# A nanobody against a Flavobacterium phage tail assembly chaperone-like domain

This site posed a problem of mixed chemistry. Its helical face interleaves greasy side chains with polar ones, and the neighbouring loop presents a tryptophan, a lysine and stretches of backbone. A binder has to cover the nonpolar surface without leaving buried polar groups short of partners.

The target was a phage tail assembly chaperone-like domain-containing protein from Flavobacterium, possibly just one domain of it. All structures and binding effects here are model predictions, and experiments might show something different.

Target sequence: MKSNDAILENVKLTRNTLLTDSDWSQVPDSPLSEEKKAEWQKYRQELRDLTTLDNLATVIWPTKPL

Starting nanobody: QVQLVESGGGLVQPGGSLRLSCAASRSISSNYVVGWYRQAPGKERESVASHYLGGVLAYADSVKGRFTISRDNAKNTVYLQMNSLKPEDTAVYYCTTLDVRSGETSWGQGTQVTVSS

Predicted starting complex, target first:
């Protein structure tokens, strides 16, 4: 039953890719408004929080801001 | 933007089987995590099955051993084989995709599965 390390690893890999691909929204000279930057911060926090869930088999991925 | 169309739902007796299909409007072969979630009336959506890159599969405890997710990349189609169906499986089932590079998510309009005597 401990094969779920592979699930956790894949959730982390997917989450890390999504975080990396959204780093641009957080740089100091980002063209985003403060409101839009905050929307991306919320999305990124939701991604980080995914790995603290008790059951990673049922992750629902957050939708990125427009 | 991937368009997704689910099919294969219907009415089935307890213990029966159904196979859901999800046709994607373009290739989903290399950058997409795919999955199925369901929503019953008055309930929140729950993820049922996910197919990660590299072939790692995840299932909700309530469906393990009964449901199997698969994909046919040549046909751009995702499947959910549902066996030993129970009344508790009654819900609208949605196919989902996540493009891991862009973060874009997509889901279809859903297909109704009803398990009832």
């Amino acid at each position: 039953m401990k094969s779920n390390d592979a699930i956790l690893e894949n959730v982390k890999l997917t989450r890390n890719t999504l975080l990396t691909d959204s780093d641009w929204s957080q740089v100091p000279d980002s063209p985003l408004s403060e409101e839009k930057k905050a929307e991306w911060q919320k999305y990124r926090q939701e991604l980080r929080d995914l790995t603290t869930l008790d059951n990673l088999a049922t992750v629902i991925w957050p939708t990125k801001p427009l | 933007q991937v368009q997704l169309v689910e099919s294969g739902g219907g009415l089935v007796q307890p213990g029966g089987s159904l196979r859901l299909s999800c046709a994607a409007s373009r290739s989903i072969s290399s950058n997409y995590v795919v999955g199925w979630y369901r929503q019953a009336p008055g309930k929140e959506r729950e993820s049922v099955a996910s197919h990660y890159l590299g072939g790692v599969l995840a299932y909700a405890d309530s469906v393990k051993g009964r449901f199997t997710i698969s994909r046919d990349n040549a046909k751009n189609t995702v499947y959910l084989q549902m066996n030993s169906l129970k009344p508790e499986d009654t819900a609208v089932y949605y196919c989902t995709t996540l493009d891991v590079r862009s973060g874009e998510t997509s889901w279809g309009q859903g297909t109704q599965v009803t398990v009832s005597s």

Residues are numbered sequentially along each chain, not by an antibody scheme. Target residues are labelled as such, and all others belong to the nanobody. A script chose the swaps, and each candidate was built on and compared with the baseline, the best design up to that point.

## CDR3 and the target's helical face

The first candidate put tyrosines into CDR3 with V100Y and S102Y. V100 had rested against target T14, and the backbone of S102 had hydrogen-bonded to target K64. Predicted affinity fell. The complex could not be placed reliably, so there were no new contacts to explain the loss.

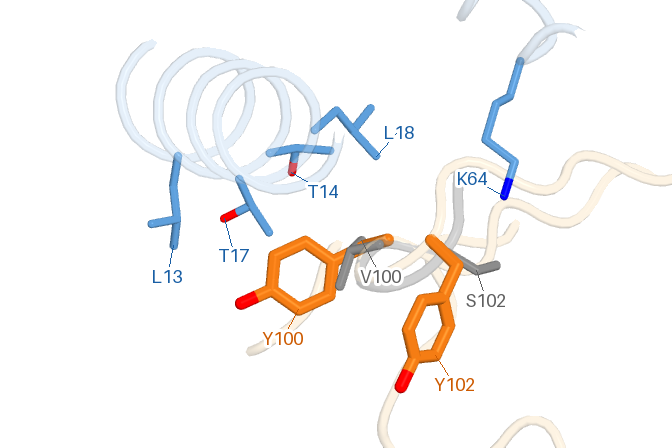
V100Y and S102Y near target T14, T17 and K64, with old side chains in gray, new ones in orange and target residues in blue. Each close-up shows one of several predicted models, with close polar atoms joined by dashes; the discussion ignores those that don't recur across predictions.

Next came V56I and Y59N in CDR2, with D99E and G103S in CDR3. V56 had lain against target A6, I7 and N10. The others made only glancing contact: Y59 with target A57, D99 with target L18, and G103 with target L18, Y43 and K64. Predicted affinity dropped sharply. No dependable binding mode emerged, and no single swap could be blamed.

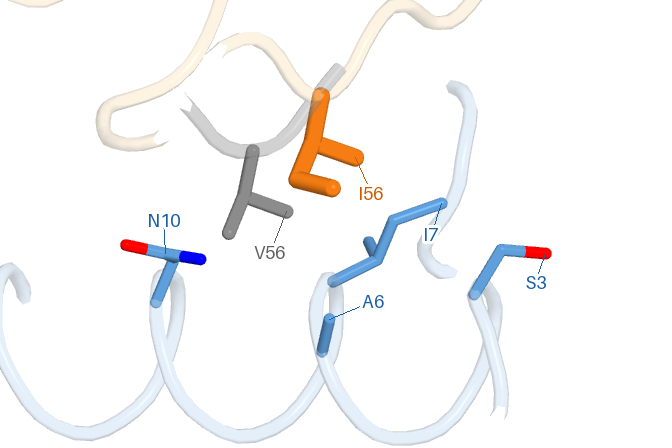
V56I beside target A6, I7 and N10.

V100Y was then paired with E104D, changing the valine on target T14 and the glutamate that leaned on target K64 and formed a salt bridge with it. Predicted affinity held about level. Y100 reached target T17 as well as T14, and D104 kept the salt bridge, but T105 lost its hydrogen bond to target T63. Gains and losses may have cancelled, and the baseline stayed.

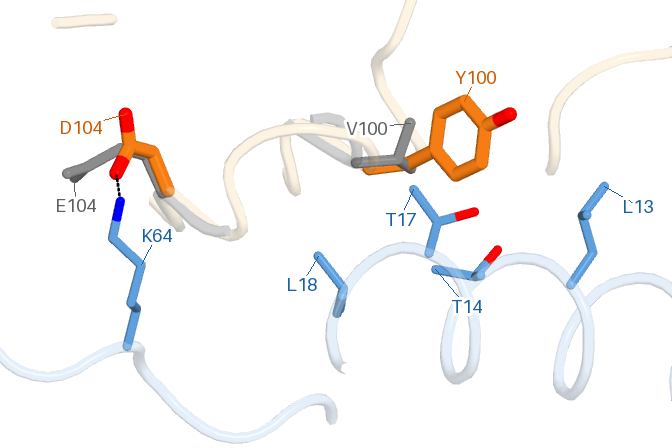
V100Y and E104D with target T14, T17 and K64.

## CDR2, CDR3 and the surface around target W61

Another candidate combined Y52F, A58V, G103Q and E104D. Y52 had sat against target N10, V11 and W61, and A58 against target I7 and A57. G103 had skimmed target L18, Y43 and K64, while E104 paired with that lysine. The fall in predicted affinity was large, and the pose was uncertain. E104D had just been tolerated, which cast some suspicion on the other swaps or their combination.

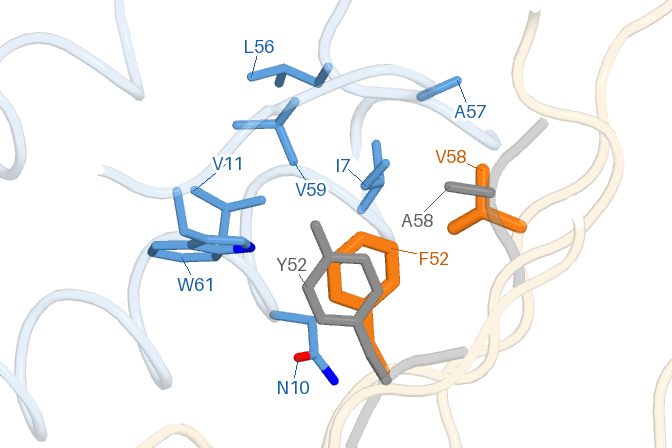
Y52F and A58V near target I7, N10, V11, A57 and W61.

S29D altered a CDR1 serine with no lasting target contact, while V100I lengthened the valine on target T14. Predicted affinity was essentially unchanged, so neither was kept. D29 made no regular contact either, and I100 only brushed target T14, T17, L18 and D21. The extra carbon apparently found no snug place to sit.

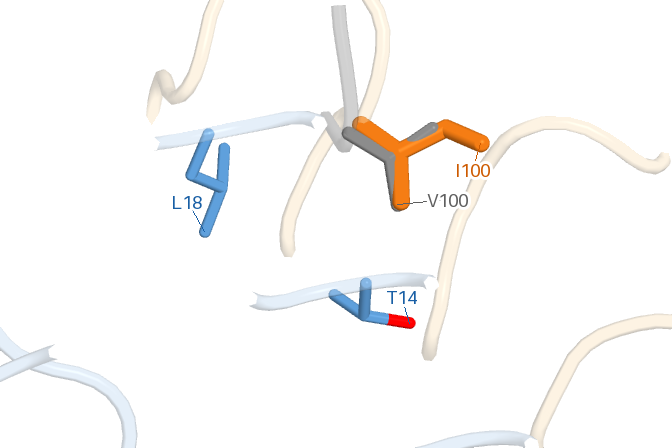
V100I next to target T14 and L18.

Y52F and V100Y were tried as a pair, removing the hydroxyl from the ring on target N10, V11 and W61 and enlarging the residue on target T14. Predicted affinity fell steeply, with no trustworthy pose. Since V100Y had been tolerated alongside E104D, Y52F may have been costly in this setting, though it was not tested alone.

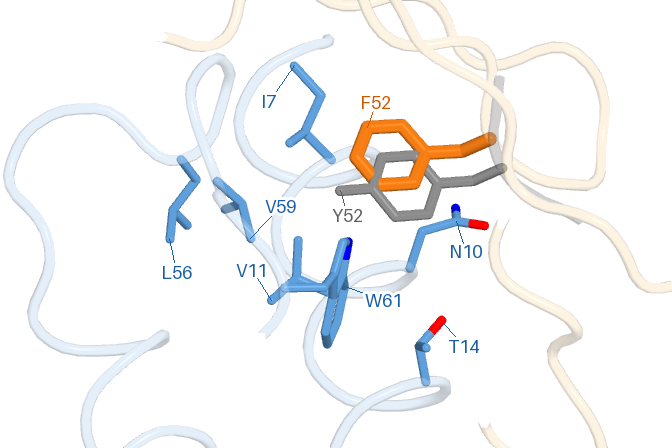
Y52F among target N10, V11 and W61.

V56G stripped away the side chain touching target A6, I7 and N10, and G103W put a large ring where glycine had grazed target L18, Y43 and K64. Predicted affinity sank a long way, and the model found no convincing complex. Lost nonpolar contact at 56 and crowding at 103 were both plausible causes. Glycine also permits backbone angles that other residues resist.

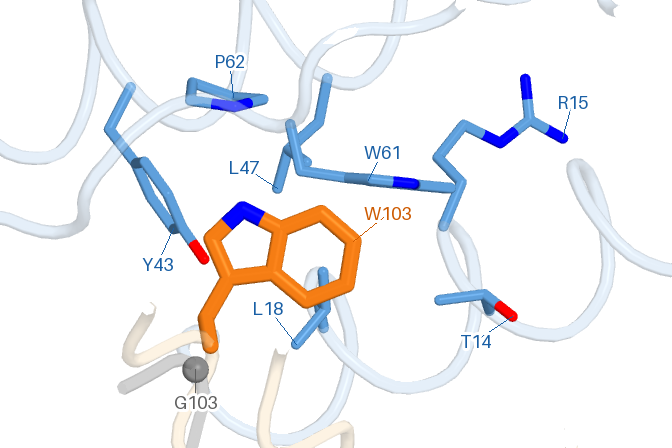
G103W, with the variant laid onto the baseline's pose, near target L18, Y43, W61 and P62.

## The patch around target T14 and L18

The following candidate joined S30K and V33I in CDR1 to V100Y and S102Y. S30 had no stable contact, V33 just reached target T14, V100 lay on that threonine, and the S102 backbone bonded to target K64. Predicted affinity rose, and all four swaps entered the baseline.

I33 now pressed against target T14, Y100 lay on target T17, and Y102 preserved the backbone bond. K30 had no regular partner, and T105 lost its bond to target T63. The same tyrosines had done poorly on their own, so the CDR1 swaps made the difference in this setting. Isoleucine probably filled space over target T14, although a contribution from K30 could not be excluded.

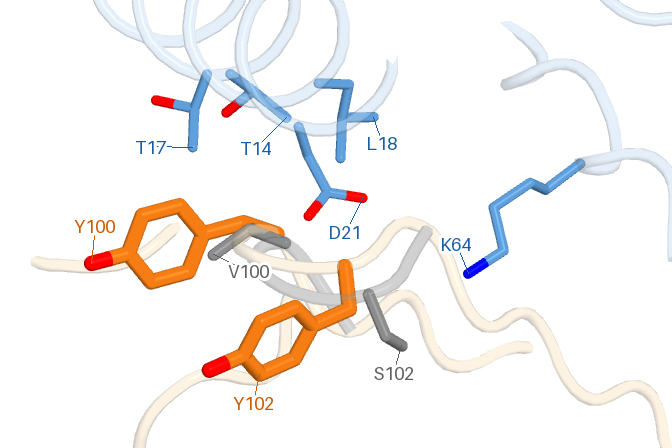
V100Y and S102Y beside target T14, T17 and K64.

L98F and Y100I changed the leucine nestled against target L18 and W61 and the tyrosine on target T17. A large drop in predicted affinity followed, and no pose could be trusted. Phenylalanine may have been too bulky for the leucine's space, or isoleucine a poor substitute for the tyrosine ring.

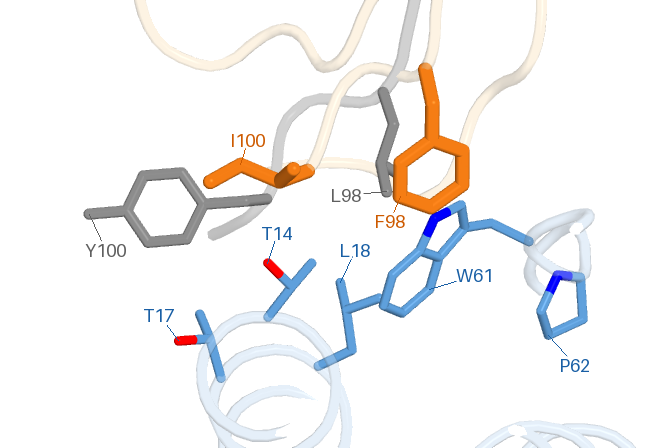
L98F and Y100I with target T14, T17, L18 and W61.

In CDR2, L53T and Y59M replaced residues that had lightly touched target N10 and A57, respectively. Predicted affinity fell heavily, and the binding mode became uncertain. Such faint contacts did not explain so large a loss, though these side chains might have supported the nanobody's own shape.

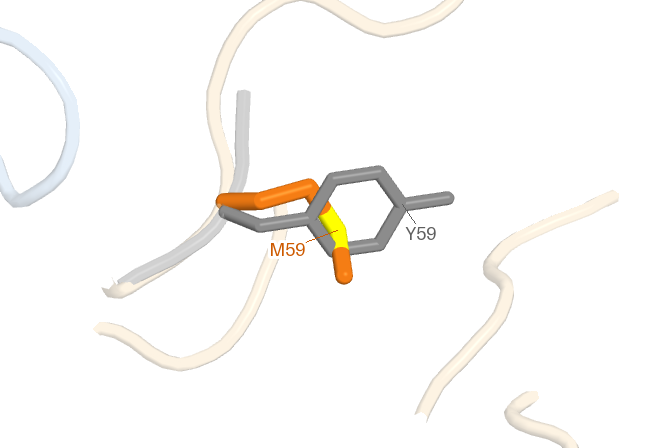
Y59M, with the variant laid onto the baseline's pose and no target residue close enough to be drawn.

Y59F and L98I were more conservative, affecting the tyrosine at the fringe of target A57 and the leucine on target L18 and W61. Predicted affinity was much lower. F59 still grazed target A57, while I98 kept the leucine's partners and added target T14. Framework Y37 gained a hydrogen bond to the target W61 backbone, and Y100 reached target L13.

The backbone bond to target K64 moved from Y102 to G103, and the E104 salt bridge disappeared. Isoleucine branches closer to the backbone than leucine and may have shifted CDR3, but the contacts did not clearly account for the loss, and Y59F remained a possible cause.

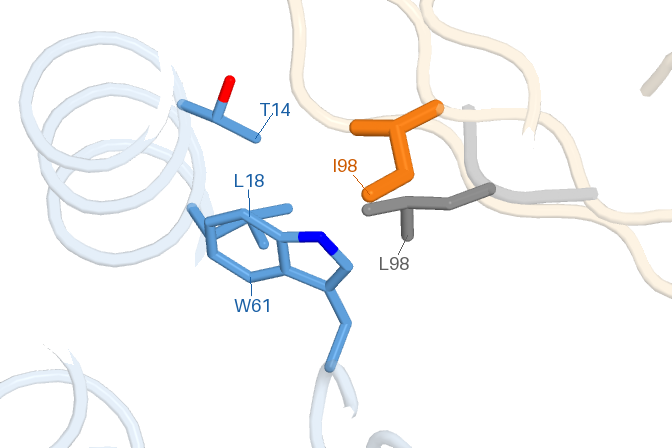
L98I against target T14, L18 and W61.

## The edges near target A57, T17 and K64

A58W and T105R introduced large side chains where alanine had met target I7 and A57 and threonine had skirted target P62 and T63. Predicted affinity plunged, leaving no reliable pose. Tryptophan probably overfilled the space at 58, and arginine may have brought positive charge too near target K64.

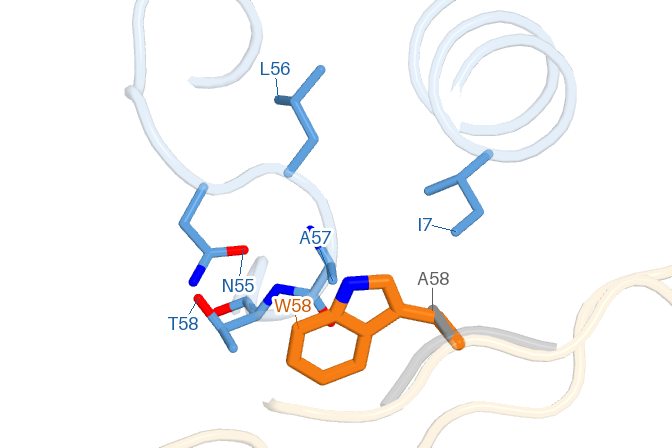
A58W, with the variant laid onto the baseline's pose, near target I7, A57 and T58.

L53I rearranged a side chain that brushed target N10, and E104R reversed the charge of the residue paired with target K64. This time predicted affinity fell. I53 kept the same light touch, whereas R104 had no persistent target contact. Placing a positive charge near the lysine was the likelier cause.

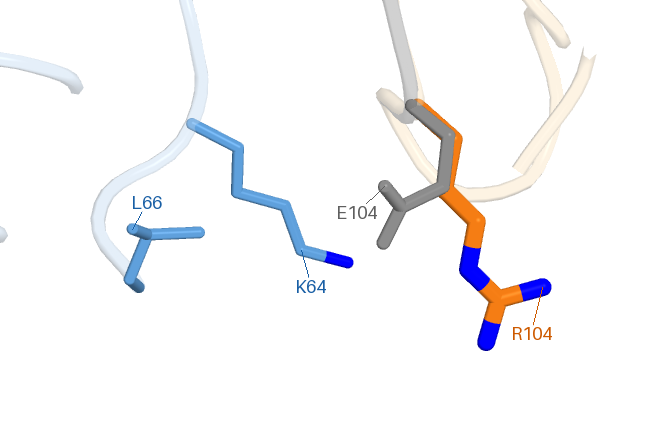
E104R near target K64 and L66.

I33N made the residue on target T14 polar, while Y100V returned the tyrosine on target T17 to valine. Predicted affinity declined. N33 only skimmed target N10 and T14, V100 settled back on target T14, and T105 recovered its bond to target T63. Reduced nonpolar coverage of the helix was a reasonable explanation, with either swap possibly responsible.

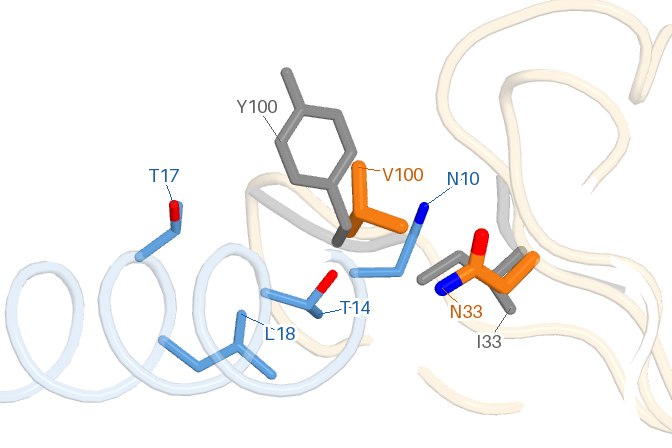
Y100V and I33N with target N10, T14 and T17.

R101Y and E104Y removed charges from CDR3. R101 had hovered at target T17, L18 and D21, and E104 had formed the salt bridge with target K64. Predicted affinity hardly moved, and the baseline was retained. Y101 stayed peripheral, Y104 lay against the lysine, and Y100 gained contact with target L13 and T14 plus a hydrogen bond to target T17. The salt bridge therefore seemed replaceable, perhaps because these contacts compensated.

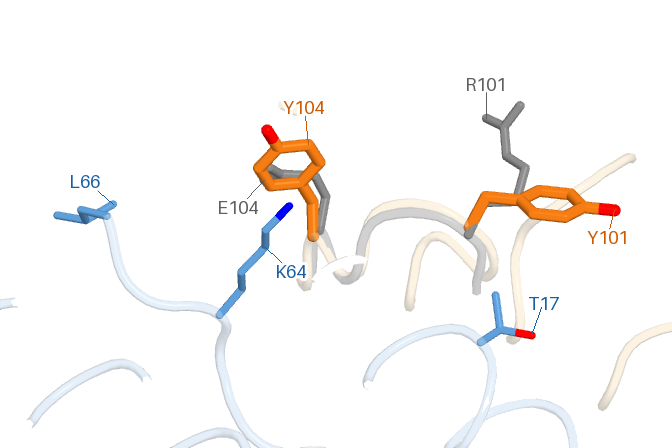
R101Y and E104Y near target T17, K64 and L66.

## The target's loop and the adjoining helix

A58V modestly enlarged the alanine on target I7 and A57, and T105Q lengthened the threonine at the margin of target P62 and T63. Predicted affinity rose, and the pair was carried forward.

V58 kept the alanine's partners, and Q105 hydrogen-bonded to the backbone of target W61 and P62. Y100 also gained target T14, while the E104 salt bridge and the contact of framework S47 with target T58 were lost. Glutamine's reach and a fuller fit at 58 could both have helped. A58V had appeared in an earlier losing candidate, but with different companions.

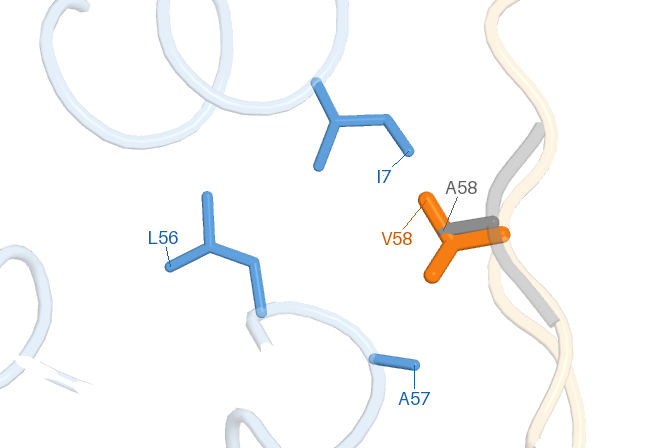
A58V beside target I7, L56 and A57.

Y52F and E104D were then applied to this baseline. Y52 lay against target N10, V11 and W61 and now also hydrogen-bonded to that tryptophan, while E104 had no steady partner. Predicted affinity rose again, and both swaps were kept.

F52 gave up the hydrogen bond but added target I7, and D104 restored the salt bridge with target K64. I33 reached target W61, Y37 bonded to the target V59 backbone, and V56 lost touch with target N10. A purely nonpolar ring may have seated better in these altered surroundings. Both earlier candidates containing Y52F had fared badly, so any benefit seemed to depend on context.

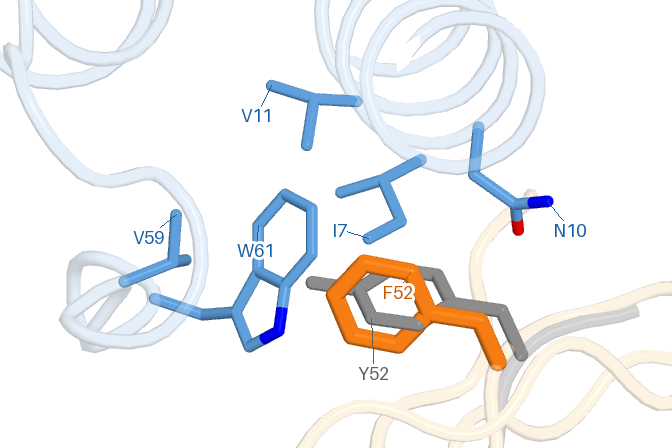
Y52F among target I7, N10, V11 and W61.

Y100L and Q105S shrank the tyrosine spanning target L13, T14 and T17 and the glutamine bonded to the backbone of target W61 and P62. Predicted affinity fell far, and no credible pose remained. Serine was probably too short to reach that backbone, and leucine may have covered less of the helix.

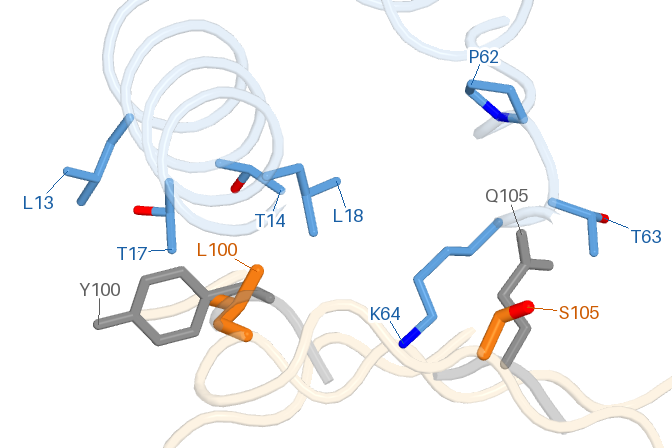
Y100L and Q105S near target L13, T14, T17, P62 and T63.

## What this target wants

The best design carried S30K, V33I, Y52F, A58V, V100Y, S102Y, E104D and T105Q. Its predicted affinity was far above that of the starting nanobody, although its modelled interface was only moderately confident.

Final nanobody: QVQLVESGGGLVQPGGSLRLSCAASRSISKNYIVGWYRQAPGKERESVASHFLGGVLVYADSVKGRFTISRDNAKNTVYLQMNSLKPEDTAVYYCTTLDYRYGDQSWGQGTQVTVSS

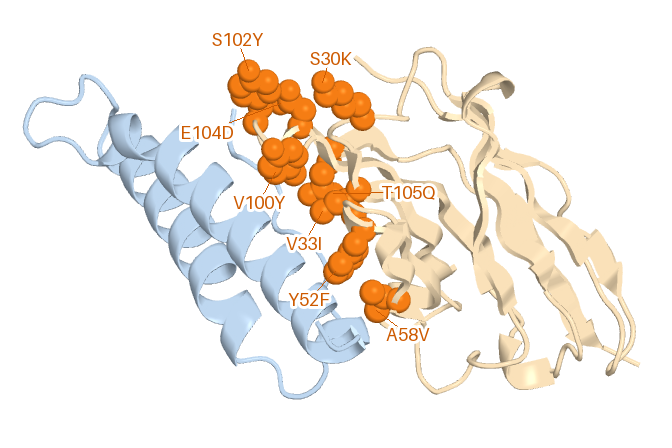
The whole final complex, with the target in pale blue, the nanobody in pale orange and side chains that differ from the start as orange spheres.

The predictions favored a closely fitted nonpolar core. F52 lay among target I7, N10, V11 and W61, with I33 spanning target T14 and W61 and L98 also meeting the tryptophan. Compact valines at 56 and 58 flanked target I7. At 100, a tyrosine covered target L13, T14 and T17, though it appeared in an improved design only once the CDR1 swaps were present.

Around that core, the predictions favored polar groups able to reach the target's loop. Q105 bonded to the backbone of target W61 and P62, and framework Y37 and S47 to that of target V59 and A57. The backbones of L53 and Y102 bonded to target N10 and K64, respectively. An acid at 104 suited the lysine, although a tyrosine was tolerated.

The predictions argued against arginine at 104 or 105, tryptophan at 58, asparagine at 33, and replacing V56, Y59, L98 or G103. These warnings all came from combined swaps, so none convicts a position alone. Several swaps in the final design had also appeared in losing candidates, so each is best judged together with its neighbours.